# Editing a nanobody against FliT

The target was the flagellar protein FliT from Bacillaceae: MNRLLPYRSLSLQLIELINTSSEEKRDEQIQEIERILEERQAVLANAIPPFSDEEKTTGLLLLGLEKQVTEKLSTIKRDIQKDIKQLQSKKQGNQAYVNPYQSLATDGYFYDKRK

The starting nanobody, numbered sequentially like the target, was: QVQLVESGGGLVQAGDSLRLSCAASGRTSSIYITAWFRQAPGKEREFVAAINLLLGMTYYADSVRGRFTISKDNAKNTVNLRMNSLKSEDTAIYYCAAGEGSDDFNPPDPGEYSYWGQGTQVTVSS

The predicted pose of the binder on its target:
Amino acid sequence: MNRLLPYRSLSLQLIELINTSSEEKRDEQIQEIERILEERQAVLANAIPPFSDEEKTTGLLLLGLEKQVTEKLSTIKRDIQKDIKQLQSKKQGNQAYVNPYQSLATDGYFYDKRK
Amino acid sequence: QVQLVESGGGLVQAGDSLRLSCAASGRTSSIYITAWFRQAPGKEREFVAAINLLLGMTYYADSVRGRFTISKDNAKNTVNLRMNSLKSEDTAIYYCAAGEGSDDFNPPDPGEYSYWGQGTQVTVSS
Repeated sequence: MNRLLPYRSLSLQLIELINTSSEEKRDEQIQEIERILEERQAVLANAIPPFSDEEKTTGLLLLGLEKQVTEKLSTIKRDIQKDIKQLQSKKQGNQAYVNPYQSLATDGYFYDKRK
Repeated sequence: QVQLVESGGGLVQAGDSLRLSCAASGRTSSIYITAWFRQAPGKEREFVAAINLLLGMTYYADSVRGRFTISKDNAKNTVNLRMNSLKSEDTAIYYCAAGEGSDDFNPPDPGEYSYWGQGTQVTVSS
């Protein structure tokens, strides 16, 4: 049994989701990204040593995929930050807009926070 | 973009232990695998060990398996190579290398690694 195959599948789903860009569905897109990231973390949490030879091979294959995921997440993070700035410049007389995307823009869903 | 600096080399006697460290700086968030290679006089550069930084998996050349341990020190943000039971055959310049990943990543292949340190000398006397 290869415990890393679900991680690969989720990573491919994440890339496809990000490739489908739409400001009209931004909230739904962010919710799905967060769900997929949480499921990926759960797979990693259950994949503890020792690793089989098949899992070691799959782990190497995931390096290329993880690079793609990281690049795609960086792109959407910049888009979200731009959207937040545009909303802040448009506020007139209403309460401050609460940022529903803060978990993607500021927290540890990106790989480098785990280092 | 990424700079690697090795430390910990030196002169030791056969049977001794030595610990090498590799410190990375720059855009390190794109680095997913770190390896040690070595080159003895008159020989081609050879793979020693690698660590998959995403999952912690380790890979070793047969000549060092059971004697050397590669690990990541998260507190110091270094990748270390602990070398036990050193032999004269381990005498070489040891290089740290880092890779960004690829679909067909082959840890023993030096061409997989985009960043290299300057090397640290390890000399094992009889």

All structures and all effects of sequence changes were inferred by computational prediction, not measured.

## The binder's loops along the target's helices

We began with Ile33Met/Met57Phe. The binder's Ile33 had rested on target Leu63, and its Met57 on target Phe51, Glu55, Lys56 and Gly59. The prediction classed this variant as affinity-reducing against the starting design, our reference. Met33 added target Leu60 and Phe57 added target Leu4, but the binder's Thr58 lost its backbone hydrogen bond to target Lys56. Extra contacts did not ensure a better fit.

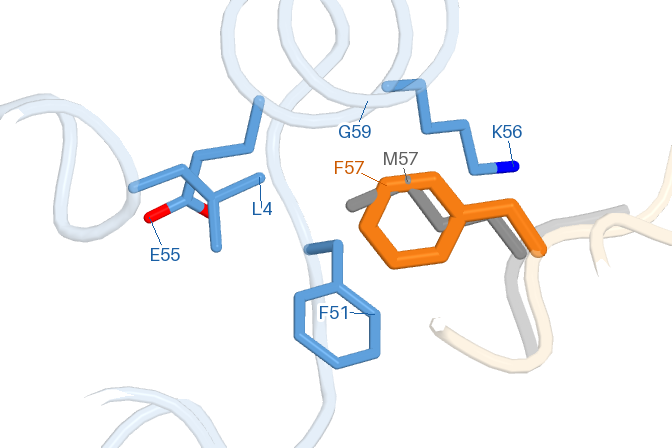
Met57Phe beside target Leu4, Phe51 and Lys56, with the old side chain gray, the new one orange and target residues blue. These views use one predicted model apiece and draw its polar contacts as dashes; the discussion ignores those that don't recur across predictions.

Next came Ile31Thr/Leu55Ile/Ser102Ile. Ile31 had no steady partner, Leu55 met target Leu4, and Ser102 grazed target Leu60, Leu63 and Gly64. Computed binding was weaker. Ile55 added target Leu44 and Gly59, but Ile102 made no lasting contact and Thr58 again lost its bond. Isoleucine's earlier branching may have disturbed CDR2.

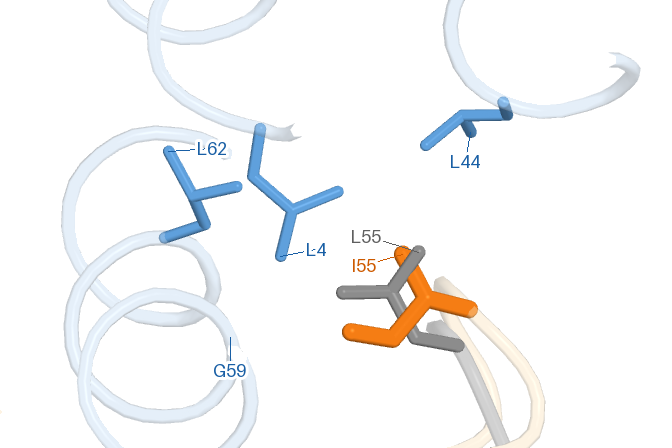
Leu55Ile with target Leu4, Leu44, Gly59 and Leu62.

In Asn52Ser/Leu53His/Gly101Gln, Asn52 had hydrogen-bonded to the backbone of target Gly59, Leu53 had brushed target Tyr111, and Gly101 had skimmed target Leu63, Gly64 and Lys67. Predicted binding deteriorated sharply. No reliable placement emerged, leaving the cause open.

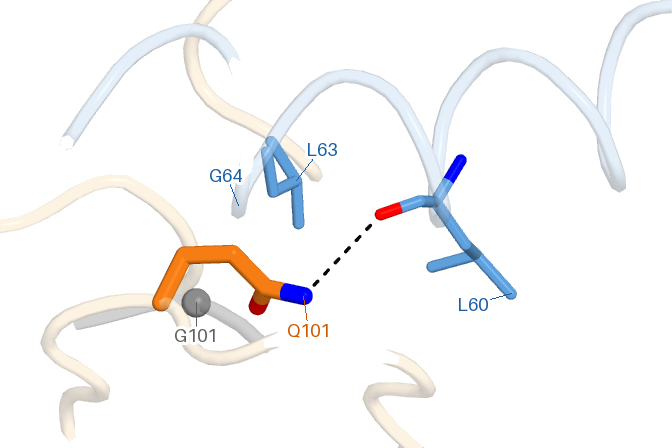
Gly101Gln near target Leu60, Leu63 and Gly64.

Leu54Glu/Thr58Ser/Tyr59Gly altered three contacts: Leu54 lay against target Glu66, Thr58 and Tyr59 both hydrogen-bonded to target Lys56, and Tyr59 also covered target Leu60. Modelled affinity came out far behind, with no dependable pose. Placing glutamate beside glutamate and deleting an aromatic ring could each have hurt.

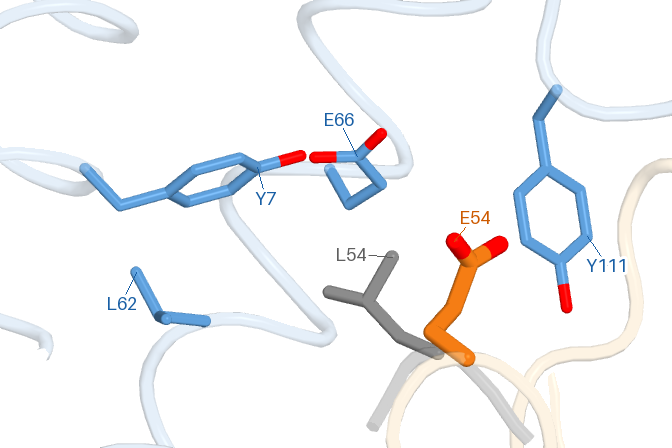
Leu54Glu, overlaid on the earlier pose, near target Tyr7, Leu62 and Glu66.

Then came Ser29Gly/Ile33Thr/Phe105Met. Ser29 had grazed target Tyr111, while Ile33 and Phe105 leaned on target Leu63. The model suggested much the same binding, and the reference stayed. Thr33 barely reached Leu63, but Met105 touched both it and target Leu60, perhaps compensating.

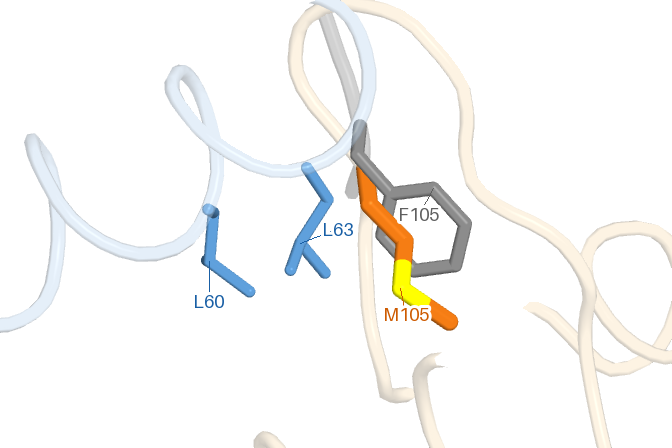
Phe105Met with target Leu60 and Leu63.

## CDR1 and the face of CDR2

Tyr32Asn/Met57Ile revisited position 57 and replaced a tyrosine that lay on target Glu66 and Lys67 and hydrogen-bonded to target Thr70. The pair was predicted to enhance affinity and became the reference. Asn32 and the backbone of the binder's Ser29 now hydrogen-bonded to target Lys113, while its Leu54 gained Lys113 and target Leu44. Ile57 kept only target Phe51 and Lys56, and Thr58 lost its bond, so the benefit may have come from engaging the target's C-terminal end.

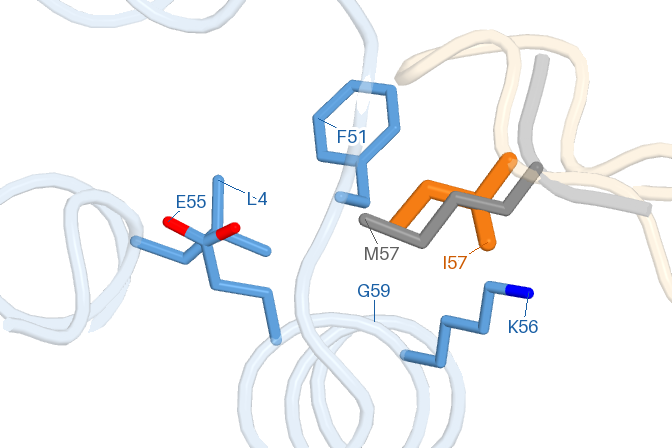
Met57Ile with target Leu4, Phe51, Glu55 and Lys56.

On that background came Ser29Leu/Ile57Lys/Asp103Gln. Ser29 had touched target Tyr111 and Lys113, Ile57 target Phe51 and Lys56, and Asp103 had just reached target Gly64. The calculation gave much weaker binding and no trustworthy pose. One suspect was Lys57, which would bring positive charge to a partly nonpolar site beside a target lysine.

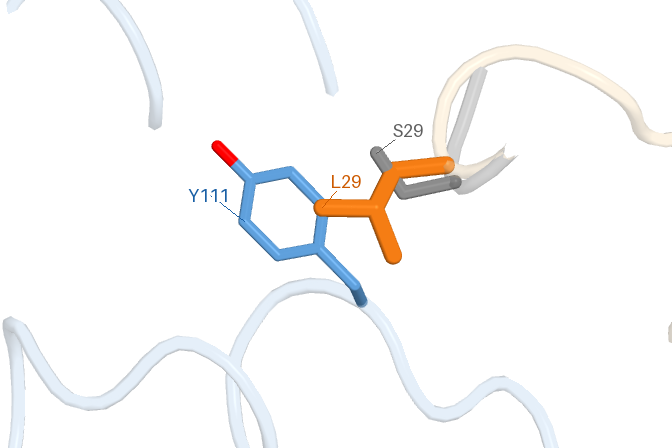
Ser29Leu, overlaid on the earlier pose, near target Tyr111.

Asn32Trp/Tyr59Phe changed two hydrogen-bonding residues, Asn32 at target Lys113 and Tyr59 at the backbone of target Lys56. Expected binding fell steeply. The binder shifted, Trp32 met target Leu63, Glu66 and Arg114, and both Lys113 bonds vanished. Phe59, lacking the hydroxyl, kept only target Leu60. Packing apparently could not replace these polar links.

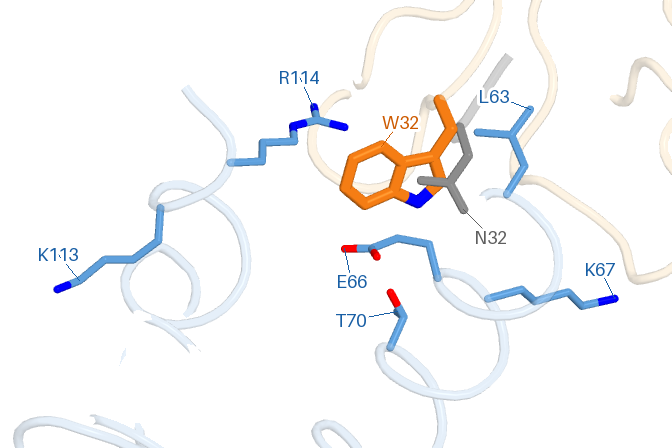
Asn32Trp with target Leu63, Glu66, Lys113 and Arg114.

In Leu54Tyr/Ile57Phe/Pro107Gln, Leu54 had nestled among target Tyr7, Leu44, Glu66 and Lys113, Ile57 against target Phe51 and Lys56, and Pro107 on target Leu60. Predicted affinity trailed the reference by a wide margin, and the model could not place the binder confidently. The rings may have crowded CDR2, or glutamine may have suited Leu60 poorly.

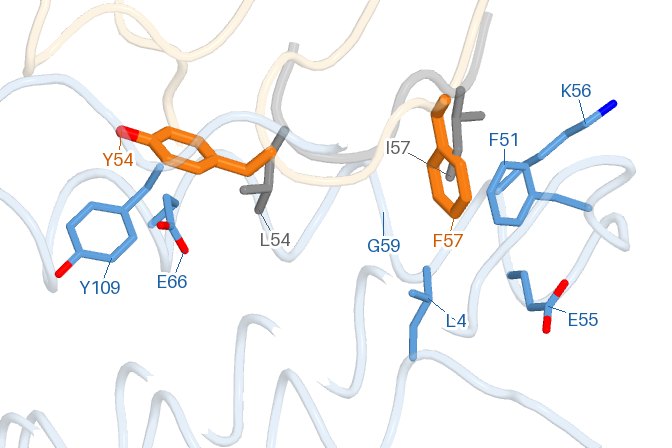
Leu54Tyr and Ile57Phe near target Phe51, Lys56 and Glu66.

## CDR3, CDR2 and the edge of the interface

Gly101Asn/Phe105Leu followed. Gly101 had skimmed target Leu63 and Lys67, and Phe105 had pressed on Leu63. By the model's estimate, this variant bound far worse. Asn101 hydrogen-bonded to the Leu63 backbone, but Leu105 hardly touched the target, and the binder lost its Ile33 packing and Ser29 bond. A new side chain at 101 or a smaller one at 105 may have unsettled the neighbouring loop.

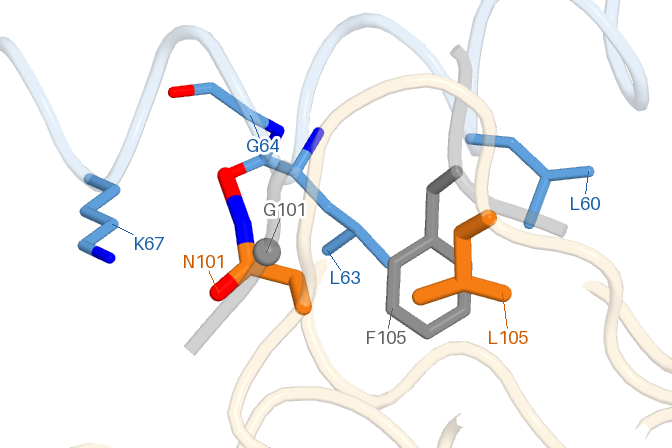
Gly101Asn and Phe105Leu with target Leu60, Leu63, Gly64 and Lys67.

Leu54Thr/Tyr59Val shortened the leucine beside target Tyr7 and Leu44 and the tyrosine on target Lys56 and Leu60. The computed verdict was strongly affinity-reducing, with no convincing pose. Both replacements probably lacked reach, and valine could not supply tyrosine's hydrogen bond.

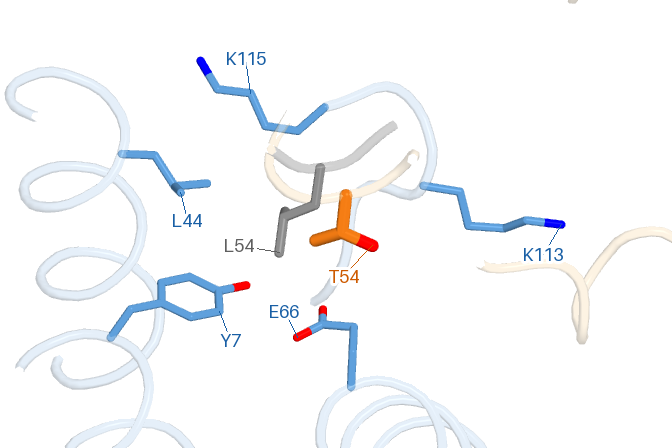
Leu54Thr near target Tyr7, Leu44, Glu66 and Lys113.

Ser30Phe/Leu53Val/Pro108Tyr changed three residues without steady target contacts. Binding was computed to be tighter, and this became the reference. Phe30 lay across target Thr70, Glu71 and Ser74, Val53 met target Phe110 and Tyr111, and Tyr108 found no partner. The first two likely helped by covering more surface, though neither was tested alone.

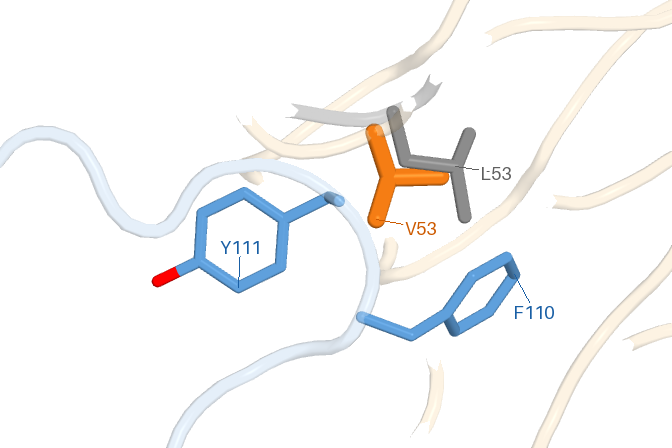
Leu53Val with target Phe110 and Tyr111.

## Around the target's leucines

Asn52Leu/Ile57Met replaced the asparagine bonded to target Gly59 and the isoleucine on target Phe51 and Lys56. Predicted binding improved, and both edits were carried forward. Leu52 settled against Gly59 and target Leu63, and the restored Met57 regained target Leu4 and Glu55. The binder's Leu54 added target Leu62, and its Leu55 added target Ala47 and Phe51. Broader hydrophobic packing seemingly outweighed the lost hydrogen bond.

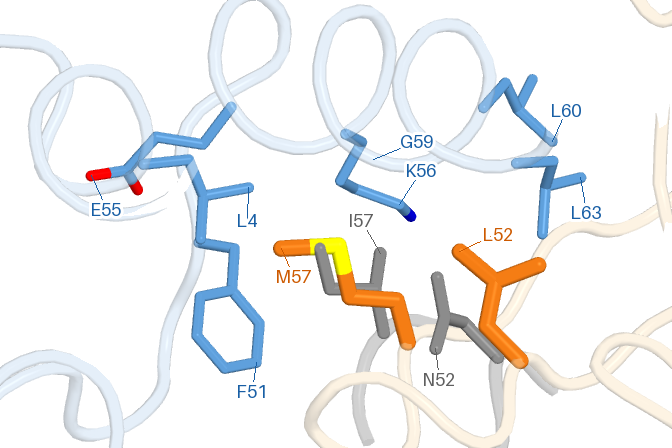
Ile57Met and Asn52Leu with target Leu4, Phe51, Gly59 and Leu63.

In Thr28Gly/Phe105Leu, Thr28 had no steady partner, and Phe105 still rested on target Leu63. Modelled affinity came out behind. Leu105 kept that contact, but the pose moved and the binder's Ser29 lost its bond to target Lys113. That bond had also gone in the earlier Leu105 variant, hinting that the smaller side chain mattered, although glycine could have loosened CDR1.

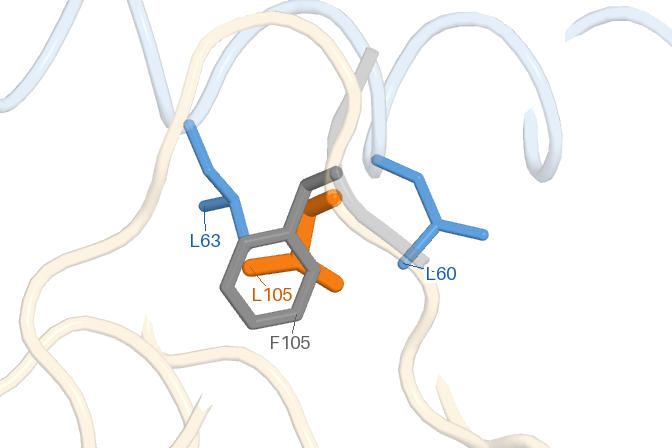
Phe105Leu with target Leu60 and Leu63.

In Ile33Trp/Leu55Phe/Tyr59Thr, Ile33 had touched target Leu63, Leu55 target Leu44, Ala47 and Phe51, and Tyr59 target Lys56 and Leu60. The prediction pointed to far poorer binding. In a shifted pose, Trp33 met Leu60, Phe55 reached target Leu4, Tyr7 and Leu62, and Thr59 made no lasting contact. Added bulk and the missing tyrosine were both plausible causes.

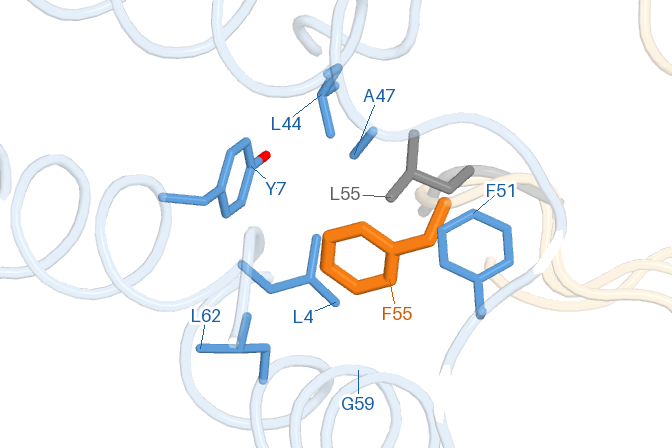
Leu55Phe with target Leu4, Tyr7, Leu44 and Leu62.

## The interface as a whole

The best design carried Ser30Phe/Tyr32Asn/Asn52Leu/Leu53Val/Pro108Tyr, with methionine back at 57. It had a confidently modelled interface and was predicted to bind far better than the start.

Its sequence was: QVQLVESGGGLVQAGDSLRLSCAASGRTSFINITAWFRQAPGKEREFVAAILVLLGMTYYADSVRGRFTISKDNAKNTVNLRMNSLKSEDTAIYYCAAGEGSDDFNPYDPGEYSYWGQGTQVTVSS

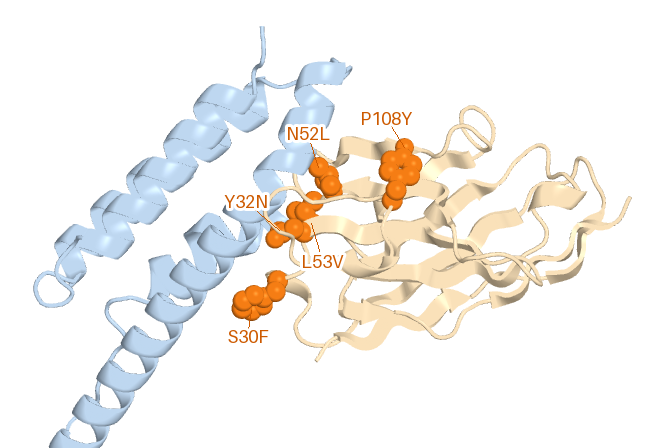
The final complex, with the target pale blue, the binder pale orange and side chains differing from the start as orange spheres.

Although edits always came in groups, the predictions favored a consistent chemistry. CDR2 carried the hydrophobic centre: leucines at binder positions 52, 54 and 55 and methionine at 57 covered target Leu4, Tyr7, Leu44, Phe51, Leu62 and Leu63. The binder's Tyr59 offered both a ring for target Leu60 and a hydroxyl for the backbone of target Lys56, while its Ile33, Phe105 and Pro107 completed the cover over Leu60 and Leu63. At the edge, the model favored an aromatic residue at binder position 30, a small polar one at 32, and the backbone bond from Ser29 to target Lys113.

The predictions disfavored every variant that replaced Leu54 or Tyr59, put an aromatic ring at 55 or 57 or a lysine at 57, gave Gly101 a side chain, or shrank Phe105 to leucine. Overall, they favored extending the contact surface while preserving the snug aliphatic fit at its centre.